Mutating a minibinder against a Bacillaceae group-specific protein

The binder covers a surface of the Bacillaceae group-specific protein made up of helical leucines and alanines, hydrophobic strand residues and neighboring loops. It is a 74-residue minibinder that meets this surface with four strands.

Target sequence: MFDPTAFENMKVVIEGALYDRDLDGELSIFDRNDYINAAKLSRRYEVSFTDQPNCQHDLYCTFIMEAGLENLAAELLQSAHSDKLAGCQIFVKVSFKHQYETSIFQKIEETLKAIWGEERSIKQLILSDPFSNQSLITNEVVVAFNRLVYEEQMNDIEAMIDYMTLSLKELRTVILTSK

Starting binder: SRVEELARERPGLPIEGMRTVRLRVVINGVDHYRDFVLLEVRDGDRIYYVVYTYLVRVGSDEPTLVSREVFLKQ

This is the structural model for those sequences.
Amino acid sequence: MFDPTAFENMKVVIEGALYDRDLDGELSIFDRNDYINAAKLSRRYEVSFTDQPNCQHDLYCTFIMEAGLENLAAELLQSAHSDKLAGCQIFVKVSFKHQYETSIFQKIEETLKAIWGEERSIKQLILSDPFSNQSLITNEVVVAFNRLVYEEQMNDIEAMIDYMTLSLKELRTVILTSK
Amino acid sequence: SRVEELARERPGLPIEGMRTVRLRVVINGVDHYRDFVLLEVRDGDRIYYVVYTYLVRVGSDEPTLVSREVFLKQ
């Protein structure tokens, strides 16, 4: 199976840092996926975790790393190793439940922009069962880095994990204070 | 290789790099290779990554082209 060195190295660094936090009891990792799309020769790596072990997964974070065919081509061809396409996309997703209210959606966006900065895009995806009597909806909010990330930028991994854990803490507050 | 020979002729432009990635796939119970031939192609001042994907039944030397992708490098 094909496995580009840069993607694999970045995956090992992220995975190791997250599992160190799990061993310390700061996080609880409960899911991990390593996907390859054989039709596109693309790859996606996911790790999901919560800061409240032994609870229902009502609020959790997923780290996402993706590389496509163009990123692979840039790495494998005999062009300069510093090619700008030879990196990967990073997303951070937080999943949780809350009531369908515009003020809550606005507070979520404000909260995450304060943590991740104005340069990151934030997209909220709302999931609900049209035949459910429940008033709660599932929100999957995604913070996109909007640029490729390269292996040499992995020195900032501890800060990124801190932002992910802060996102969990702050969104919990938003949800609790919106009842 | 056969897929590389076929792919090299398709752009009709100078090729500055080539690499092949091969995956093994099973289609209707029959083993195949899916070959991705990655090309760096020059068109004047522009450089593209062009990828030709071939399907080859294991034991056959008759590749079938199944896709073409083009990405601007610069």

All structures and binding effects here are computed, not measured. Each variant is built on and compared with the baseline, the best design so far, and mutations are always in the binder.

The first variant is Arg19Leu+Arg34Leu+Phe36Tyr. Arg19 rests against target Leu76, Arg34 grazes target Ala38 and Ala39, and Phe36 covers target Ala39 and Leu41. Carrying these mutations, the binder is predicted to bind worse than the baseline. It cannot be placed reliably on the target, so contacts offer no explanation, and no single mutation can be blamed.

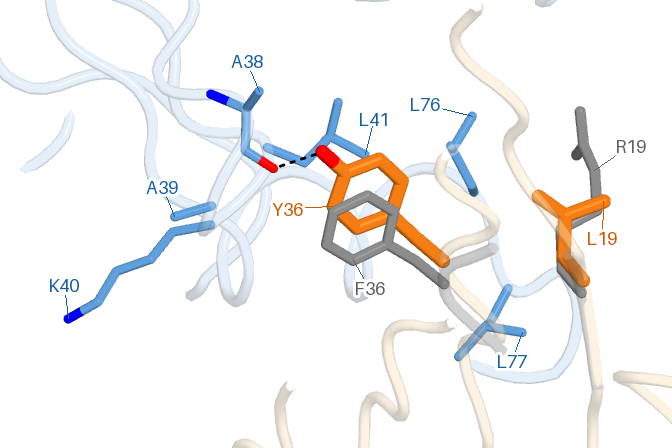
Phe36Tyr and Arg19Leu near target Ala39, Leu41 and Leu76, with old side chains gray, new ones orange and target residues blue. Dashes in these pictures mark polar contacts in a single prediction; the text counts only contacts that most of the models share.

Tyr49His, on strand 3, replaces a ring that touches target Ala73, Ala74, Leu77 and Leu85 and hydrogen-bonds to Asp83. In terms of predicted binding, it is an improvement and becomes the baseline. His49 keeps only target Leu77, but binder Ile47 reaches target His81, and binder Lys73 meets target Leu85 while switching its salt bridge from Asp83 to Glu70. The smaller ring may let its neighbors settle closer.

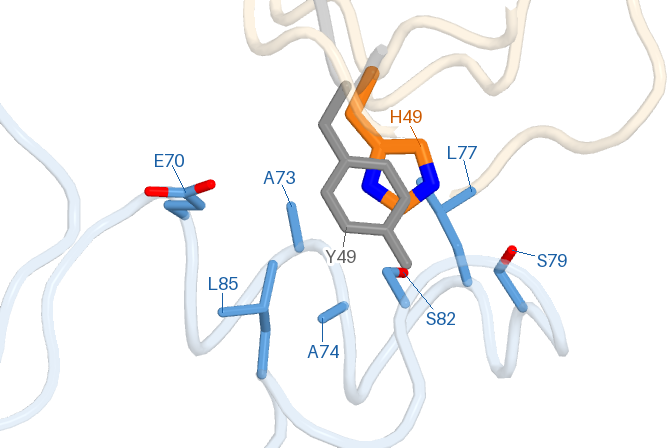
Tyr49His beside target Ala73, Ala74, Leu77 and Leu85.

Val51Leu lengthens a strand 3 side chain lying against target Leu69. With this mutation, modelled binding drops. Leu51 keeps that partner, but binder Glu69 loses it and other contacts rearrange, suggesting little room for extra bulk.

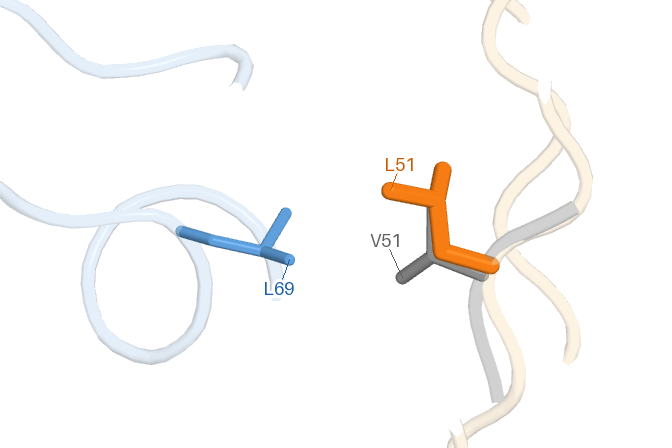
Val51Leu beside target Leu69.

Arg22Lys exchanges positive residues at a strand 1 position with no lasting target contact. When it is applied, predicted binding is unchanged, and the baseline stays. Lys22 also makes no steady contact, which probably explains the indifference.

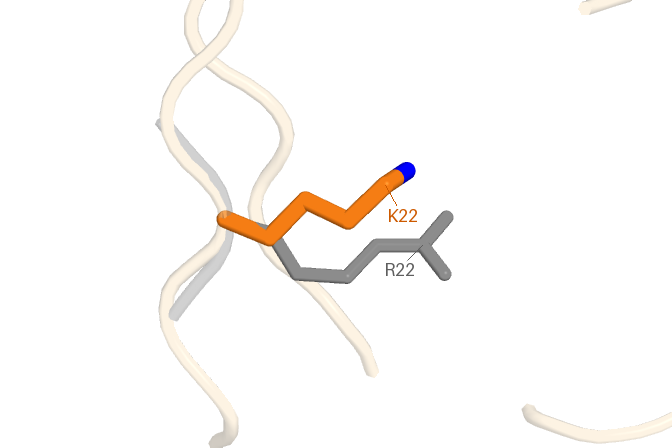
Arg22Lys, with no target residue close enough to show.

Gln74Asn shortens the binder's last residue, which hydrogen-bonds to target His81. Carrying it, the binder is expected to bind like the baseline, so Gln74 remains. The hydrogen bond disappears, implying that this terminal interaction contributes little.

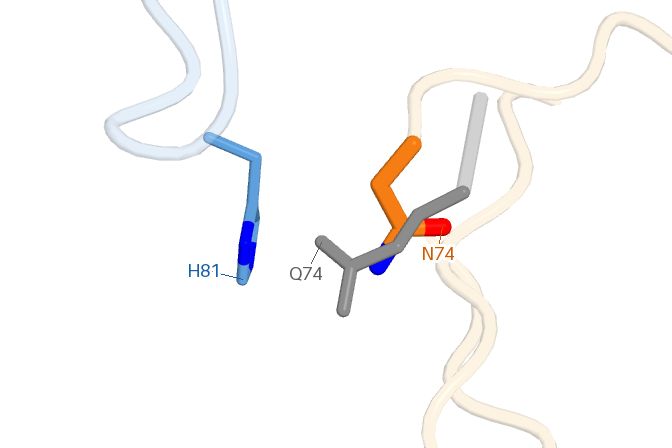
Gln74Asn near target His81.

Lys73Arg alters a strand 4 residue that forms a salt bridge with target Glu70 and leans on Ser82 and Leu85. For computed binding, this is a step backward. Arginine retains the salt bridge and the same neighbors, so the contacts do not explain the loss.

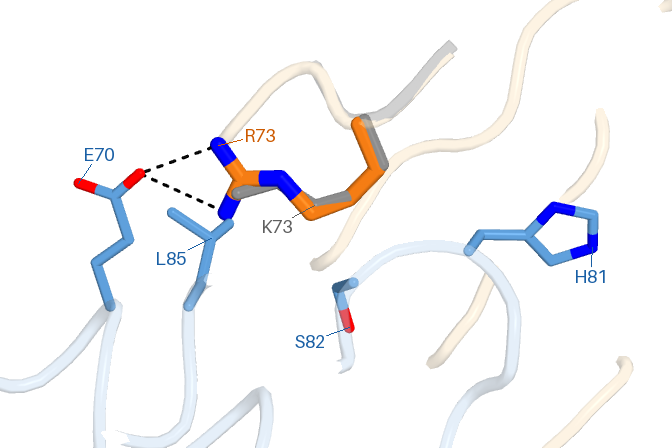
Lys73Arg among target Glu70, His81, Ser82 and Leu85.

Glu40Arg reverses the charge of a strand 2 residue that hydrogen-bonds to target Ser79. Modelled binding falls sharply. No dependable bound arrangement emerges, so the cause is uncertain, though a long, positive side chain may fit poorly beside this target loop.

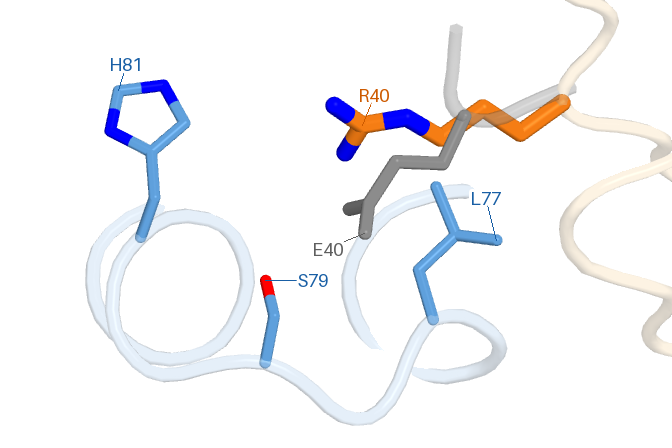
Glu40Arg near target Leu77, Ser79 and His81.

In Glu16Leu+Leu23Phe+Glu69Asn, the outgoing Glu16 skims target His81, Leu23 sits against target Ala38 and Leu41, and Glu69 touches target Leu69. When these mutations are applied, binding is predicted to strengthen, and all three enter the baseline. Leu16 has no stable partner, Phe23 additionally reaches target Ile36, and Asn69 stays on target Leu69. Polar links to target Ser79 and Glu70 are lost. Fuller coverage of the hydrophobic patch by the aromatic ring is a plausible reason for the gain, but no variant separates the three contributions.

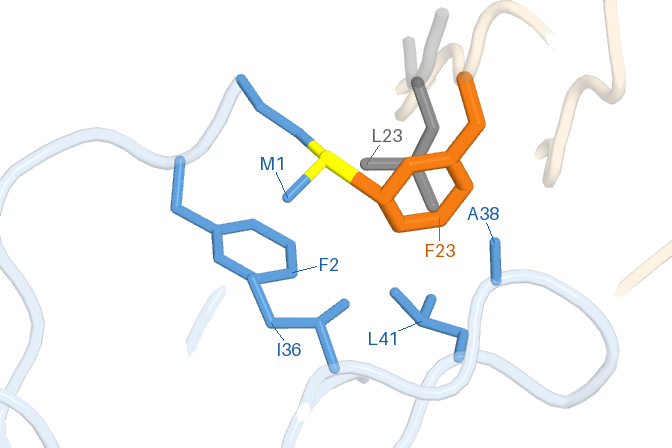
Leu23Phe beside target Phe2, Ile36, Ala38 and Leu41.

Leu38Ile reshapes a strand 2 side chain nestled against the target's helical Ala73, Leu76 and Leu77. Carrying it, the binder is predicted to bind far worse. Ile38 loses target Leu76, the binder shifts, and its Arg19 loses a salt bridge to target Asp3. The two side chains are the same size, so branching nearer the backbone probably spoils the fit.

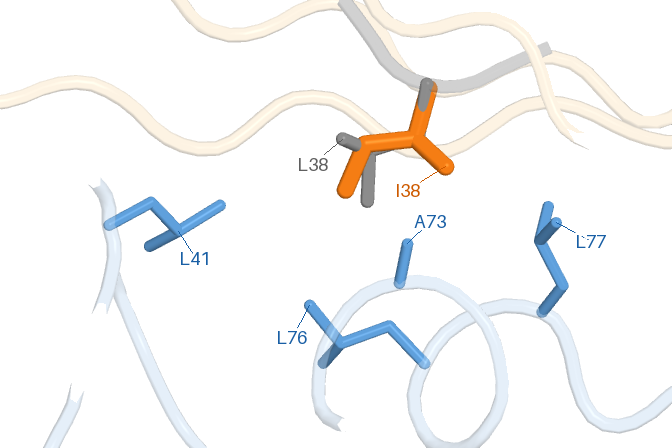
Leu38Ile beside target Ala73, Leu76 and Leu77.

Phe36Leu removes a strand 2 ring that now spans target Ala38, Ala39, Lys40 and Leu41. In terms of predicted binding, it is a large step backward. Leu36 merely brushes target Leu69, while binder Val21 and Phe23 lose target Leu41 and Ala38, respectively. The broad ring seems both to cover this stretch and to keep its neighbors seated.

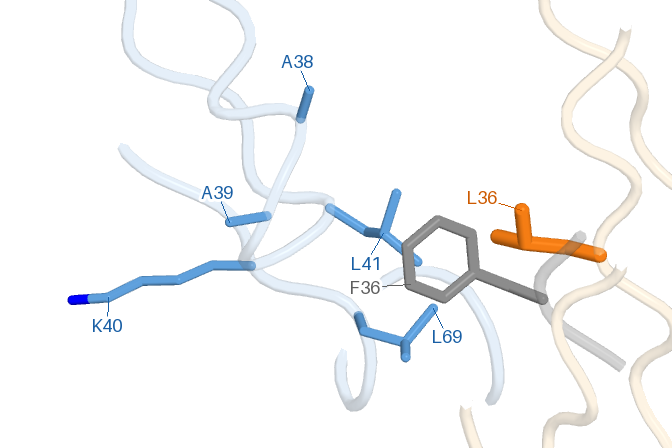
Phe36Leu with target Ala38, Ala39, Lys40, Leu41 and Leu69.

Lys73Val replaces a lysine that, in the current baseline, hydrogen-bonds to target Ser79. Modelled binding rises, and the mutation is carried forward. Val73 tucks against target His81, Ser82 and Leu85, while binder Glu40 regains target Ser79 and binder Ile47 regains target His81. Together with the arginine result, this suggests that a compact, nonpolar side chain suits the site better than a long, charged one.

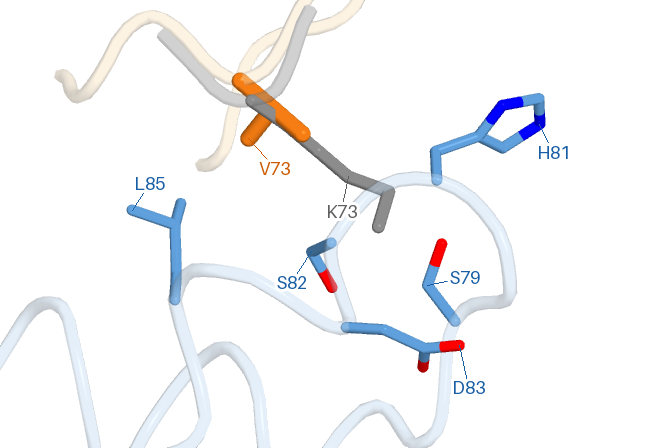
Lys73Val among target Ser79, His81, Ser82 and Leu85.

Gly17Leu adds a side chain where strand 1 only just reaches target Leu77. When it is applied, predicted binding stays about level, so glycine is retained. Leu17 meets target Leu77 and Ser79, but binder Val21 loses target Leu41, and the effects may cancel.

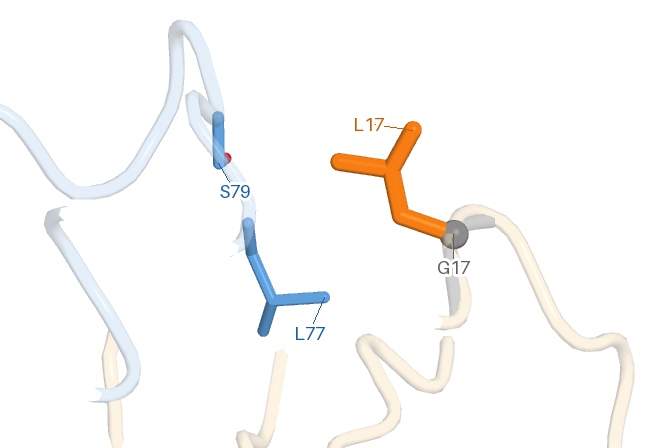
Gly17Leu near target Leu77 and Ser79.

Val66Ile enlarges a strand 4 residue with no consistent target partner. Carrying it, the binder is expected to match the baseline, which stands. Ile66 finds no partner either, so the added carbon probably lies outside the interface.

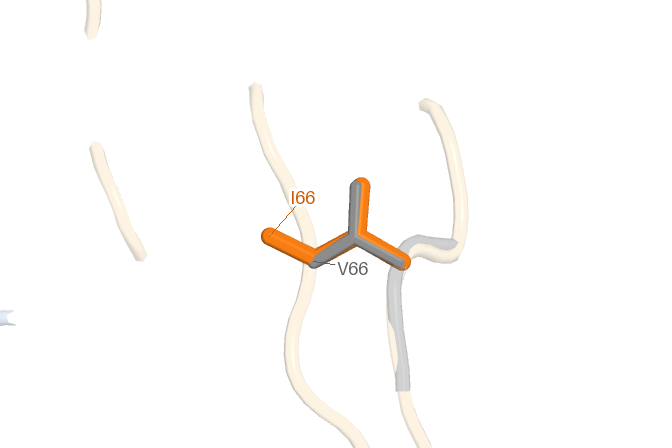
Val66Ile, with no target residue near enough to draw.

Asn69Lys puts a positive charge on a strand 4 residue touching target Leu69. For computed binding, it is neither a gain nor a loss, and Asn69 stays. Lysine makes the same contact, as glutamate does, suggesting that this contact needs no particular charge.

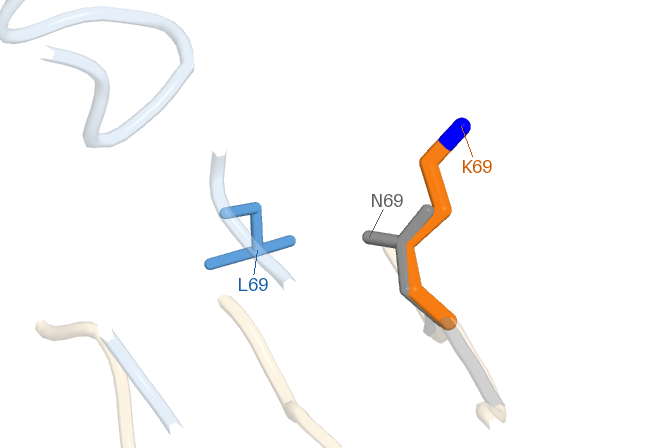
Binder Asn69Lys beside target Leu69.

Arg42Leu removes a strand 2 charge in glancing contact with target His81. Modelled binding holds steady, and the baseline is kept. Leu42 makes no persistent contact, consistent with a peripheral position.

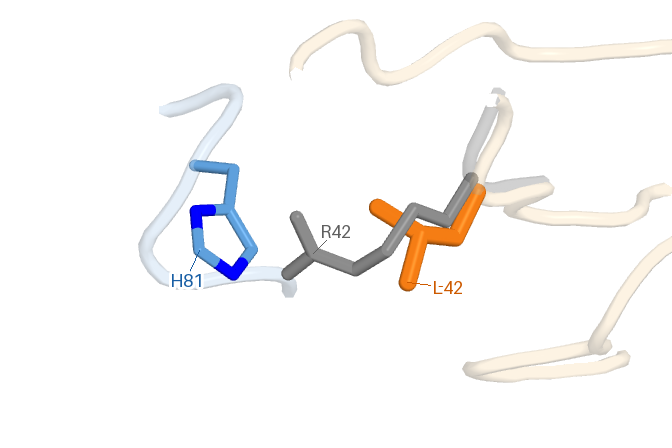
Arg42Leu near target His81.

Phe71Ile replaces a strand 4 ring lying across target Leu69 and Glu70. When it is applied, binding is expected to stay much the same, and Phe71 remains. Ile71 keeps only target Glu70, so the ring's contact with target Leu69 appears dispensable.

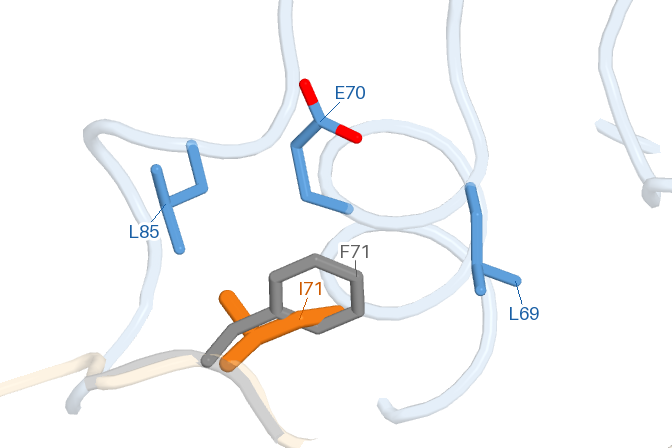
Phe71Ile with target Leu69, Glu70 and Leu85.

Phe23Tyr+Arg34Val+Glu40Asp changes strands 1 and 2. Phe23 contacts target Phe2, Ile36, Ala38 and Leu41; Arg34 hydrogen-bonds to the backbone of target Ala38 and touches Ala39; Glu40 hydrogen-bonds to target Ser79. Carrying these mutations, the binder is predicted to bind far worse. Tyr23 loses target Phe2, Val34 scarcely reaches target Ala38, and Asp40 lies against target Leu77. The loss of both hydrogen bonds or the hydroxyl in a hydrophobic patch could be responsible, but their effects cannot be separated.

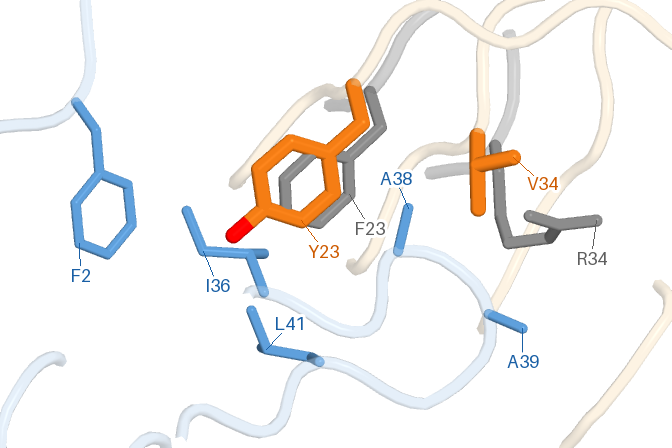
Phe23Tyr and Arg34Val near target Phe2, Ile36, Ala38, Ala39 and Leu41.

The best design overall carries Glu16Leu+Leu23Phe+Tyr49His+Glu69Asn+Lys73Val. It is predicted to bind far better than the start, with a confidently modelled interface.

Final binder: SRVEELARERPGLPILGMRTVRFRVVINGVDHYRDFVLLEVRDGDRIYHVVYTYLVRVGSDEPTLVSRNVFLVQ

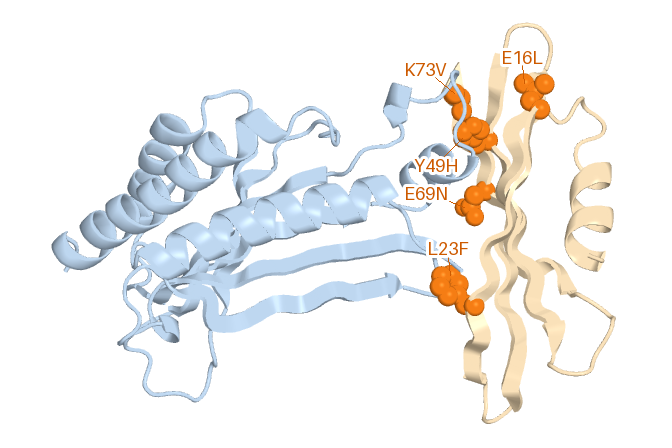
The final complex, with the target pale blue, the binder pale orange and side chains that differ from the start as orange spheres.

Against this target, the predictions favor a closely fitted hydrophobic face. Binder strand 2 appears to carry much of the interface, with phenylalanine at 36 over target Ala38 to Leu41 and leucine at 38 against target Ala73, Leu76 and Leu77. Nearby, the smaller options fare better: histidine at binder position 49, valine at 51 against target Leu69, and valine at 73 against target His81, Ser82 and Leu85. Binder Phe23 and Arg34 belong to the favored combination, though they are changed only alongside other residues, and binder Glu40 supplies a hydrogen bond to target Ser79.

The predictions disfavor trading the binder's ring at 36 for leucine, branching near the backbone at 38, extra bulk at 51, and arginine at 40 or 73. The single mutations tried at binder positions 17, 22, 42, 66, 69, 71 and 74 make little predicted difference, whereas in the middle of the interface even a conservative exchange can be costly.